Scientist: The target is a Cro/Cl family transcriptional regulator from Chloroflexota: MMAYWRVREIAEPERWSARKLAQASGLAYNTVWLIWTGKAKRADLETLEAIARVLKVTPGELIGSGEGATTVQEA

The starting antibody Fv, numbered sequentially along each chain, is: VH: EVKLVESGGGLVKLGGSLKLSCAASGFIFEDAIMSWVRQTPEKRLELVAAISNGKNNTYYPDTVKGLFTISRDNAKNTLYLQMSRLKSEDTALYYCTRTLFNPYTRELSTYWGQGTSVTVSS VL: DIVLTQSTSSLSASLGDRVTITCRASQDIHDNLSWYQQRPDGTVKLLIYYADDLASGVPSRFSGSGSGTDYSLTITNLEQEDIATYFCQQGDPFDGITFGGGTKLEIK

The two are predicted to dock like this:
């Protein structure tokens, strides 16, 4: 079971960007950028709380698990 | 195979209106961020409108805000651009674009159509 | 608005060459930089995103590099099909996208 970041998936439909999210959450741009692109391998609980508060979700909703990524492709 | 086919371009007078369409196939349309990008006669590229996946939230640069309206019909897999009060500066080749981000694979995929030409004349 | 400058508008090279195309941003864009290929027939294809990530289906002879304000696209082992105009792009749709002016690559 592989964990992945759902932050962009949740945020971008609401017109967020990595830059806007960093500004609103008070986090460093590079911290949010790594989460936004899915490249971050770690995050503090405080980071998850900050992003979750801005996006109005729970911290747990920021992380997905499972195998499903390839089924979202062009079809 | 992803396909984006623009239509509705043509010759239009200053101050006129025109509605562009982009027929999409080969992907789940409602999952994609859709955009219109134009290329001027000087070959400069400019984003003119974008519309979100899922929520129909829109973005316009100041140059066209209040003049252009992007919309999508997810049932018809079609993107639209309504243009009003057209100026000579709006003469361009208008591309439909589609962006998908896969959060699991972290892959970004962007496709562009062939474009439809708009010429604004007096 | 963030301005992207491609200082070279036209470039000639020979088959098999290594070429580098540059893009300079007016402020730090934090690796949010993409490269597109526009072929002579007008078709546009994403090559590179996030400064150095290769898009699916793009040959590995294309690569991106850079950070901050300075970014580059490198093409190795240049082929006839690489005749095109190359554009850099910064930003996200809902934050404002801007494009560089383009670099036209010709084979001599």

All structures and binding effects here are computed, not measured.

Do heavy-chain N57R, N102V and P103V impair binding?

Colleague: Yes, predicted binding is badly impaired. In CDR-H2, N57 hydrogen-bonds to the target's P13 backbone and touches R15. In CDR-H3, P103 rests against target Y4 and E9, while N102 only grazes the tail. The variant has no reliable pose, so the cause is unclear.

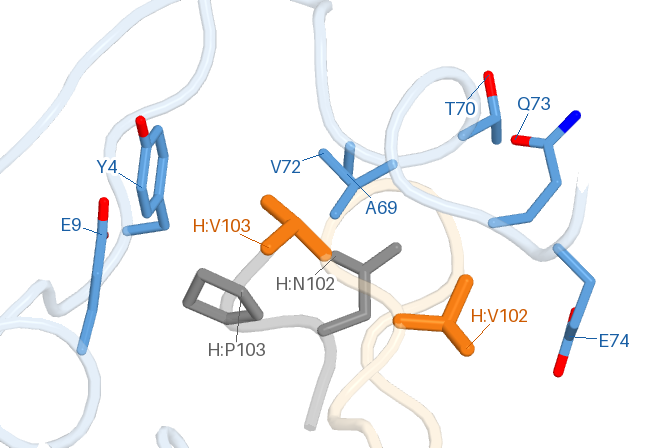
Heavy-chain P103V and N102V overlaid on the earlier pose near target Y4, E9 and A69, with old side chains gray, new ones orange and target residues blue. These views use one predicted model apiece and draw its polar contacts as dashes; the discussion ignores those that don't recur across predictions.

Scientist: Up, down or flat for heavy-chain S109R with light-chain N32G and F94Y?

Colleague: Sharply down, by prediction. S109 has no lasting contact, but N32 in CDR-L1 meets target W33, and F94 in CDR-L3 meets E12, R15 and K20. Glycine removes a contacting side chain, though without a trustworthy pose no single change can be blamed.

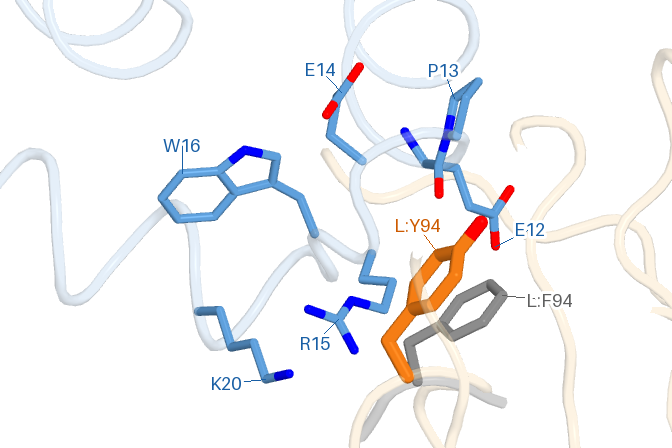
Light-chain F94Y overlaid on the earlier pose beside target E12, R15 and K20.

Scientist: Claim: light-chain Y50N makes a better binder. Agree?

Colleague: Agree, it is predicted to bind better and becomes the working design. The CDR-L2 tyrosine hydrogen-bonds to target R8 and touches W33 and T37; asparagine keeps only W33. Heavy-chain L100 and F101 gain target Q73, while F101 leaves T37. Perhaps a smaller residue settles more easily against this helical surface.

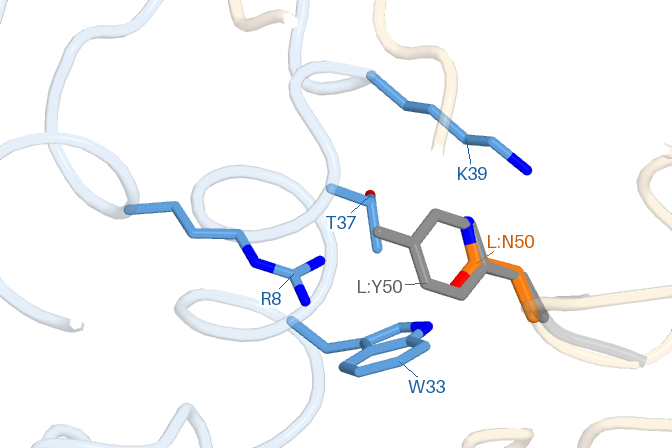
Light-chain Y50N with target R8, W33 and T37.

Scientist: Would heavy-chain P103S with light-chain F94L lose grip?

Colleague: No, the modelled grip tightens, and both carry forward. S103 keeps target Y4 and adds a hydrogen bond to E9, which proline cannot donate. L94 touches target E12, its backbone bond moving from K20 to R15. Light-chain D92 and D95 gain salt bridges to target R8 and K20, and D31 reaches W33, though the Q73 contacts go. The two changes share the credit.

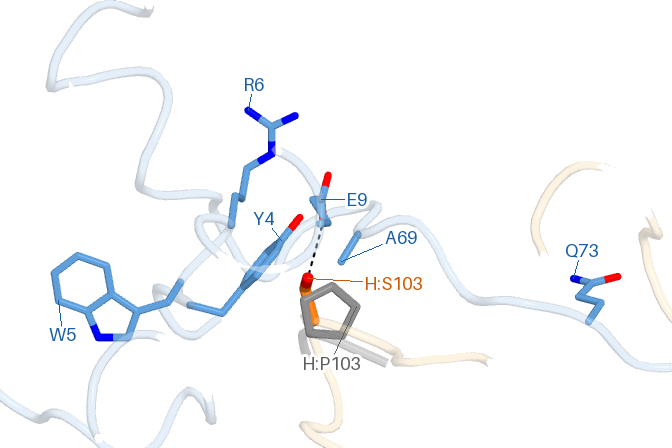
Heavy-chain P103S with target Y4 and E9.

Scientist: Do heavy-chain S103Y and light-chain L94N undermine the working design?

Colleague: Yes, predicted binding weakens. Y103 gives up target Y4 and the E9 hydrogen bond, reaching R8, E12 and T71 instead. N94 bonds to the target backbone at E12 and W16. But light-chain D92 loses its bridge to R8 and D31 loses W33, so the new bonds may come at their expense.

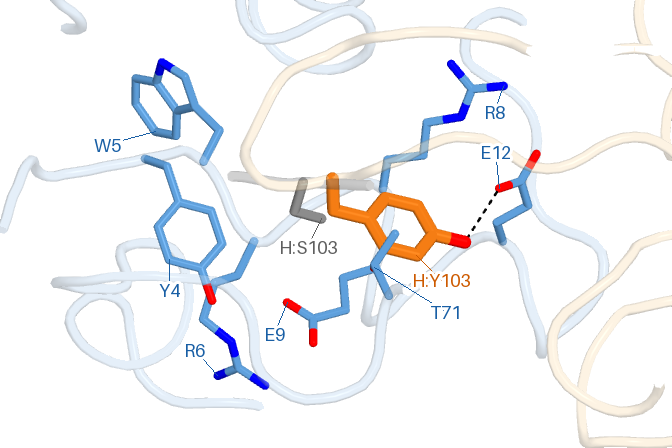
Heavy-chain S103Y among target Y4, R8, E9 and E12.

Scientist: Would heavy-chain T58W with light-chain H30Y and N32Y be an upgrade?

Colleague: No, a large predicted downgrade. The CDR-L1 tyrosines keep target Y29 and W33, adding N30. However, position 58 in CDR-H2 loses its backbone bond to target R15, as does light-chain L94, and heavy-chain N57 loses its bond to P13. The added bulk may displace the antibody from that target loop.

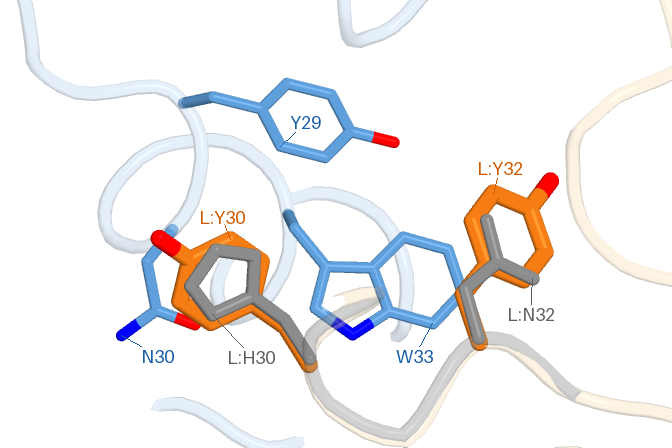
Light-chain H30Y and N32Y near target Y29, N30 and W33, with the old binder overlaid on the new pose.

Scientist: Do light-chain H30T, N50Y and L94F impair binding?

Colleague: Yes, it is predicted to suffer. T30 keeps target Y29 and adds a backbone bond to W33. The restored aromatics recover their starting contacts, but light-chain D31 loses W33 and D95 loses its K20 bridge. That fits a preference for smaller residues at 50 and 94, although T30 could contribute.

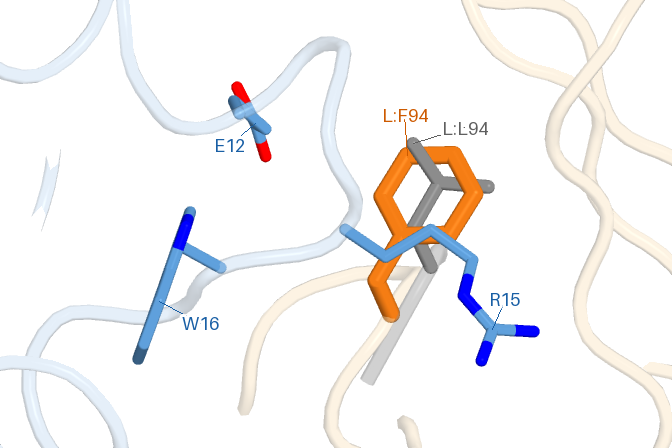
Light-chain L94F with target E12, R15 and W16.

Scientist: Up, down or flat for heavy-chain N53P with light-chain H30G and P93Y?

Colleague: Up in the predictions, and all three join the working design. P53 in CDR-H2 keeps target P13. G30 trades side-chain contact with target Y29 for a backbone hydrogen bond, while position 93 in CDR-L3 still has no lasting contact. Light-chain L94 gains target P13, and D95 nestles against K20. Changing prolines and glycines may reshape the loops, but no change is isolated.

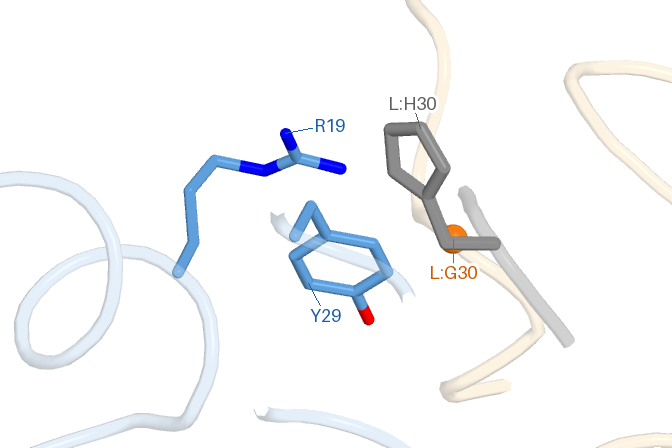
Light-chain H30G near target R19 and Y29.

Scientist: Claim: heavy-chain T58H binds better. Agree?

Colleague: Disagree; predicted binding is about equal, so T58 stays. Both residues bond to target R15 through their backbone, which probably explains the tolerance.

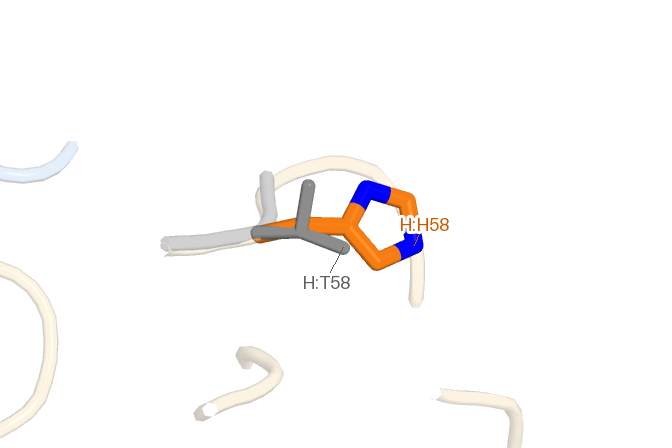
Heavy-chain T58H, with no target residue close enough to draw.

Scientist: Would heavy-chain N102R with light-chain I29D lose grip?

Colleague: Yes, the computed grip loosens greatly. From little or no contact, R102 forms a salt bridge with target E74, and D29 in CDR-L1 forms one with R19. Meanwhile light-chain D92 loses its R8 bridge, L94 loses R15, and heavy-chain S52 loses P13. Peripheral charge pairs seem a poor trade for these.

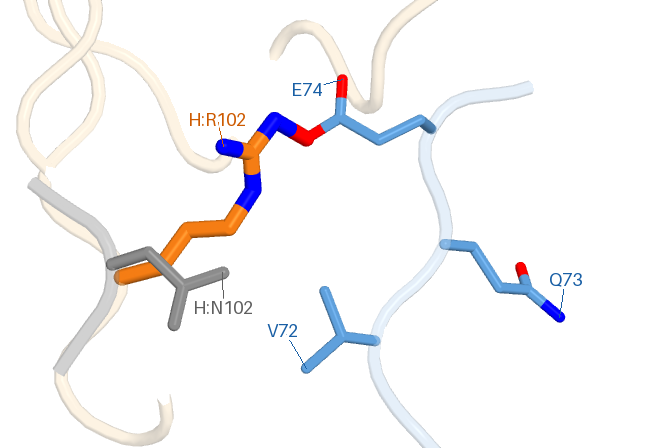
Heavy-chain N102R with target V72, Q73 and E74.

Scientist: Does heavy-chain R106K undermine the working design?

Colleague: No, it is predicted to keep pace, and R106 stays. In CDR-H3, lysine still touches target G38 but drops arginine's hydrogen bond to its backbone. Light-chain D28 gains a backbone bond to target R19, possibly compensating.

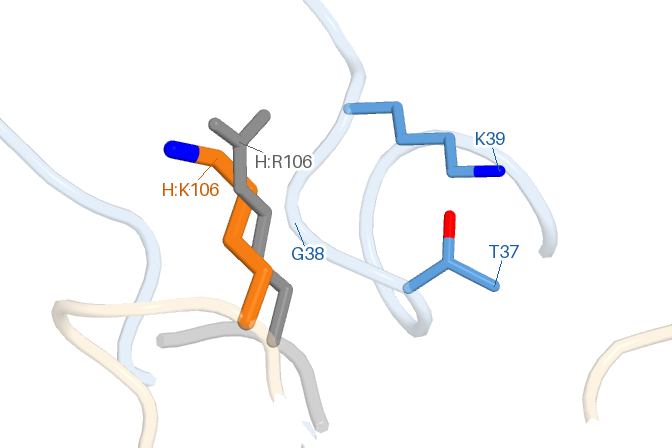
Heavy-chain R106K beside target T37, G38 and K39.

Scientist: Would light-chain D31E with D95N be an upgrade?

Colleague: More of a wash, as modelled, so neither is kept. E31 still touches target W33. N95 replaces the K20 salt bridge with hydrogen bonds to K20 and the target's R15 and W16 backbone, while heavy-chain T58 loses its R15 bond. A neutral polar group appears adequate here.

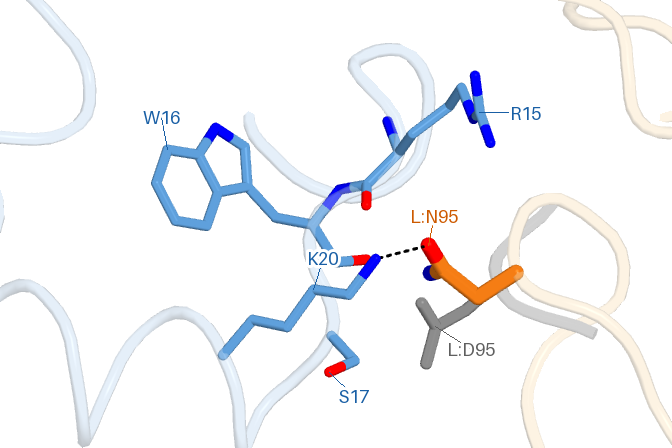
Light-chain D95N with target R15, W16, S17 and K20.

Scientist: Do heavy-chain T58E and Y104F impair binding?

Colleague: No, predicted binding is left intact, and the working design stands. E58 retains the backbone bond to target R15. F104 in CDR-H3 keeps target Y4 and G66 and adds M2, E67 and G68, suggesting the tyrosine hydroxyl is dispensable.

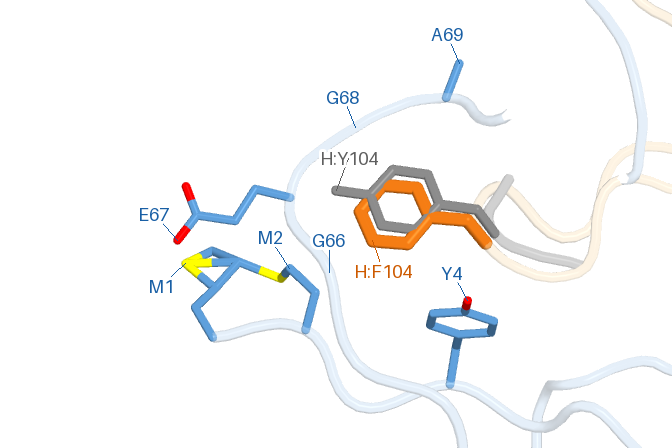
Heavy-chain Y104F with target M2, Y4, G66 and E67.

Scientist: Up, down or flat for heavy-chain S52Y and S103M with light-chain D52Q?

Colleague: Far down, by prediction. S52 in CDR-H2 lies against target P13, S103 bonds to E9, and D52 in CDR-L2 only brushes K39. Enlarging the serines could crowd the interface, but no dependable pose emerges to show it.

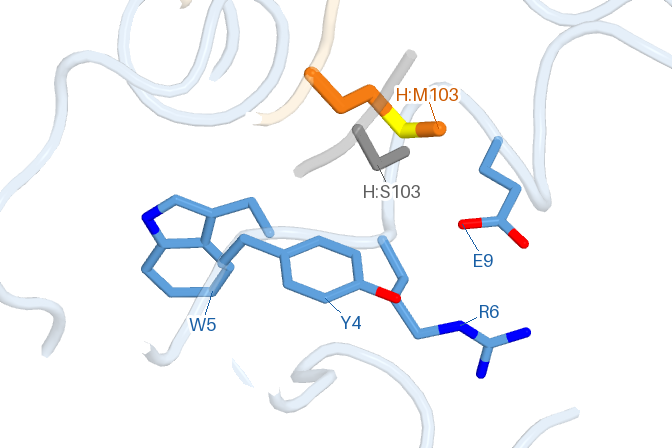
Heavy-chain S103M near target Y4 and E9.

Scientist: Claim: heavy-chain F101I, Y104H and R106I make a better binder. Agree?

Colleague: Disagree; predicted binding is much worse. These CDR-H3 residues normally meet target R8, Y4 and G38, respectively. Replacing two broad rings and a long cation may remove too much, though the pose is too uncertain to say.

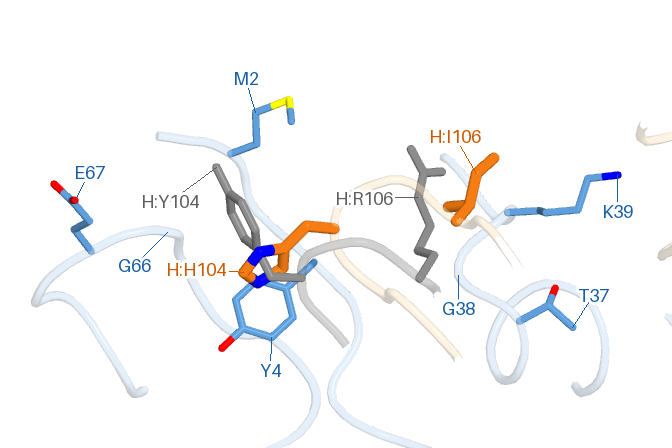
Heavy-chain Y104H and R106I near target Y4, G38 and G66.

Scientist: Which design comes out best?

Colleague: The one carrying heavy-chain N53P and P103S with light-chain H30G, Y50N, P93Y and F94L. It is predicted to bind far better than the start, with a confidently modelled interface: VH: EVKLVESGGGLVKLGGSLKLSCAASGFIFEDAIMSWVRQTPEKRLELVAAISPGKNNTYYPDTVKGLFTISRDNAKNTLYLQMSRLKSEDTALYYCTRTLFNSYTRELSTYWGQGTSVTVSS VL: DIVLTQSTSSLSASLGDRVTITCRASQDIGDNLSWYQQRPDGTVKLLIYNADDLASGVPSRFSGSGSGTDYSLTITNLEQEDIATYFCQQGDYLDGITFGGGTKLEIK

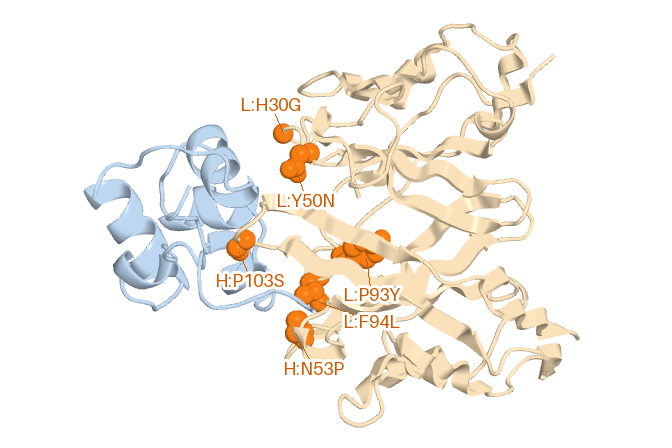
The whole final complex, target pale blue and binder pale orange, with side chains that differ from the start as orange spheres.

Scientist: What does this target want from a binder?

Colleague: The predictions favor close contact with its P13 to R15 loop, through heavy-chain S52, P53 and N57 and light-chain L94. Heavy-chain 58 uses its backbone and accepts threonine, histidine or glutamate. In CDR-H3, they favor a small hydrogen-bond donor at 103 for target E9, aromatics at 101 and 104 against R8 and Y4, and a long basic residue at 106 by G38.

On the light chain, they favor compact residues at 30, 32 and 50 around target Y29 and W33, aspartates at 53 and 92 for K39 and R8, and aspartate or asparagine at 95 for K20. They argue against adding bulk at the compact positions or chasing peripheral salt bridges. Most of these preferences are inferred from grouped changes; light-chain Y50N is the only predicted gain isolated on its own.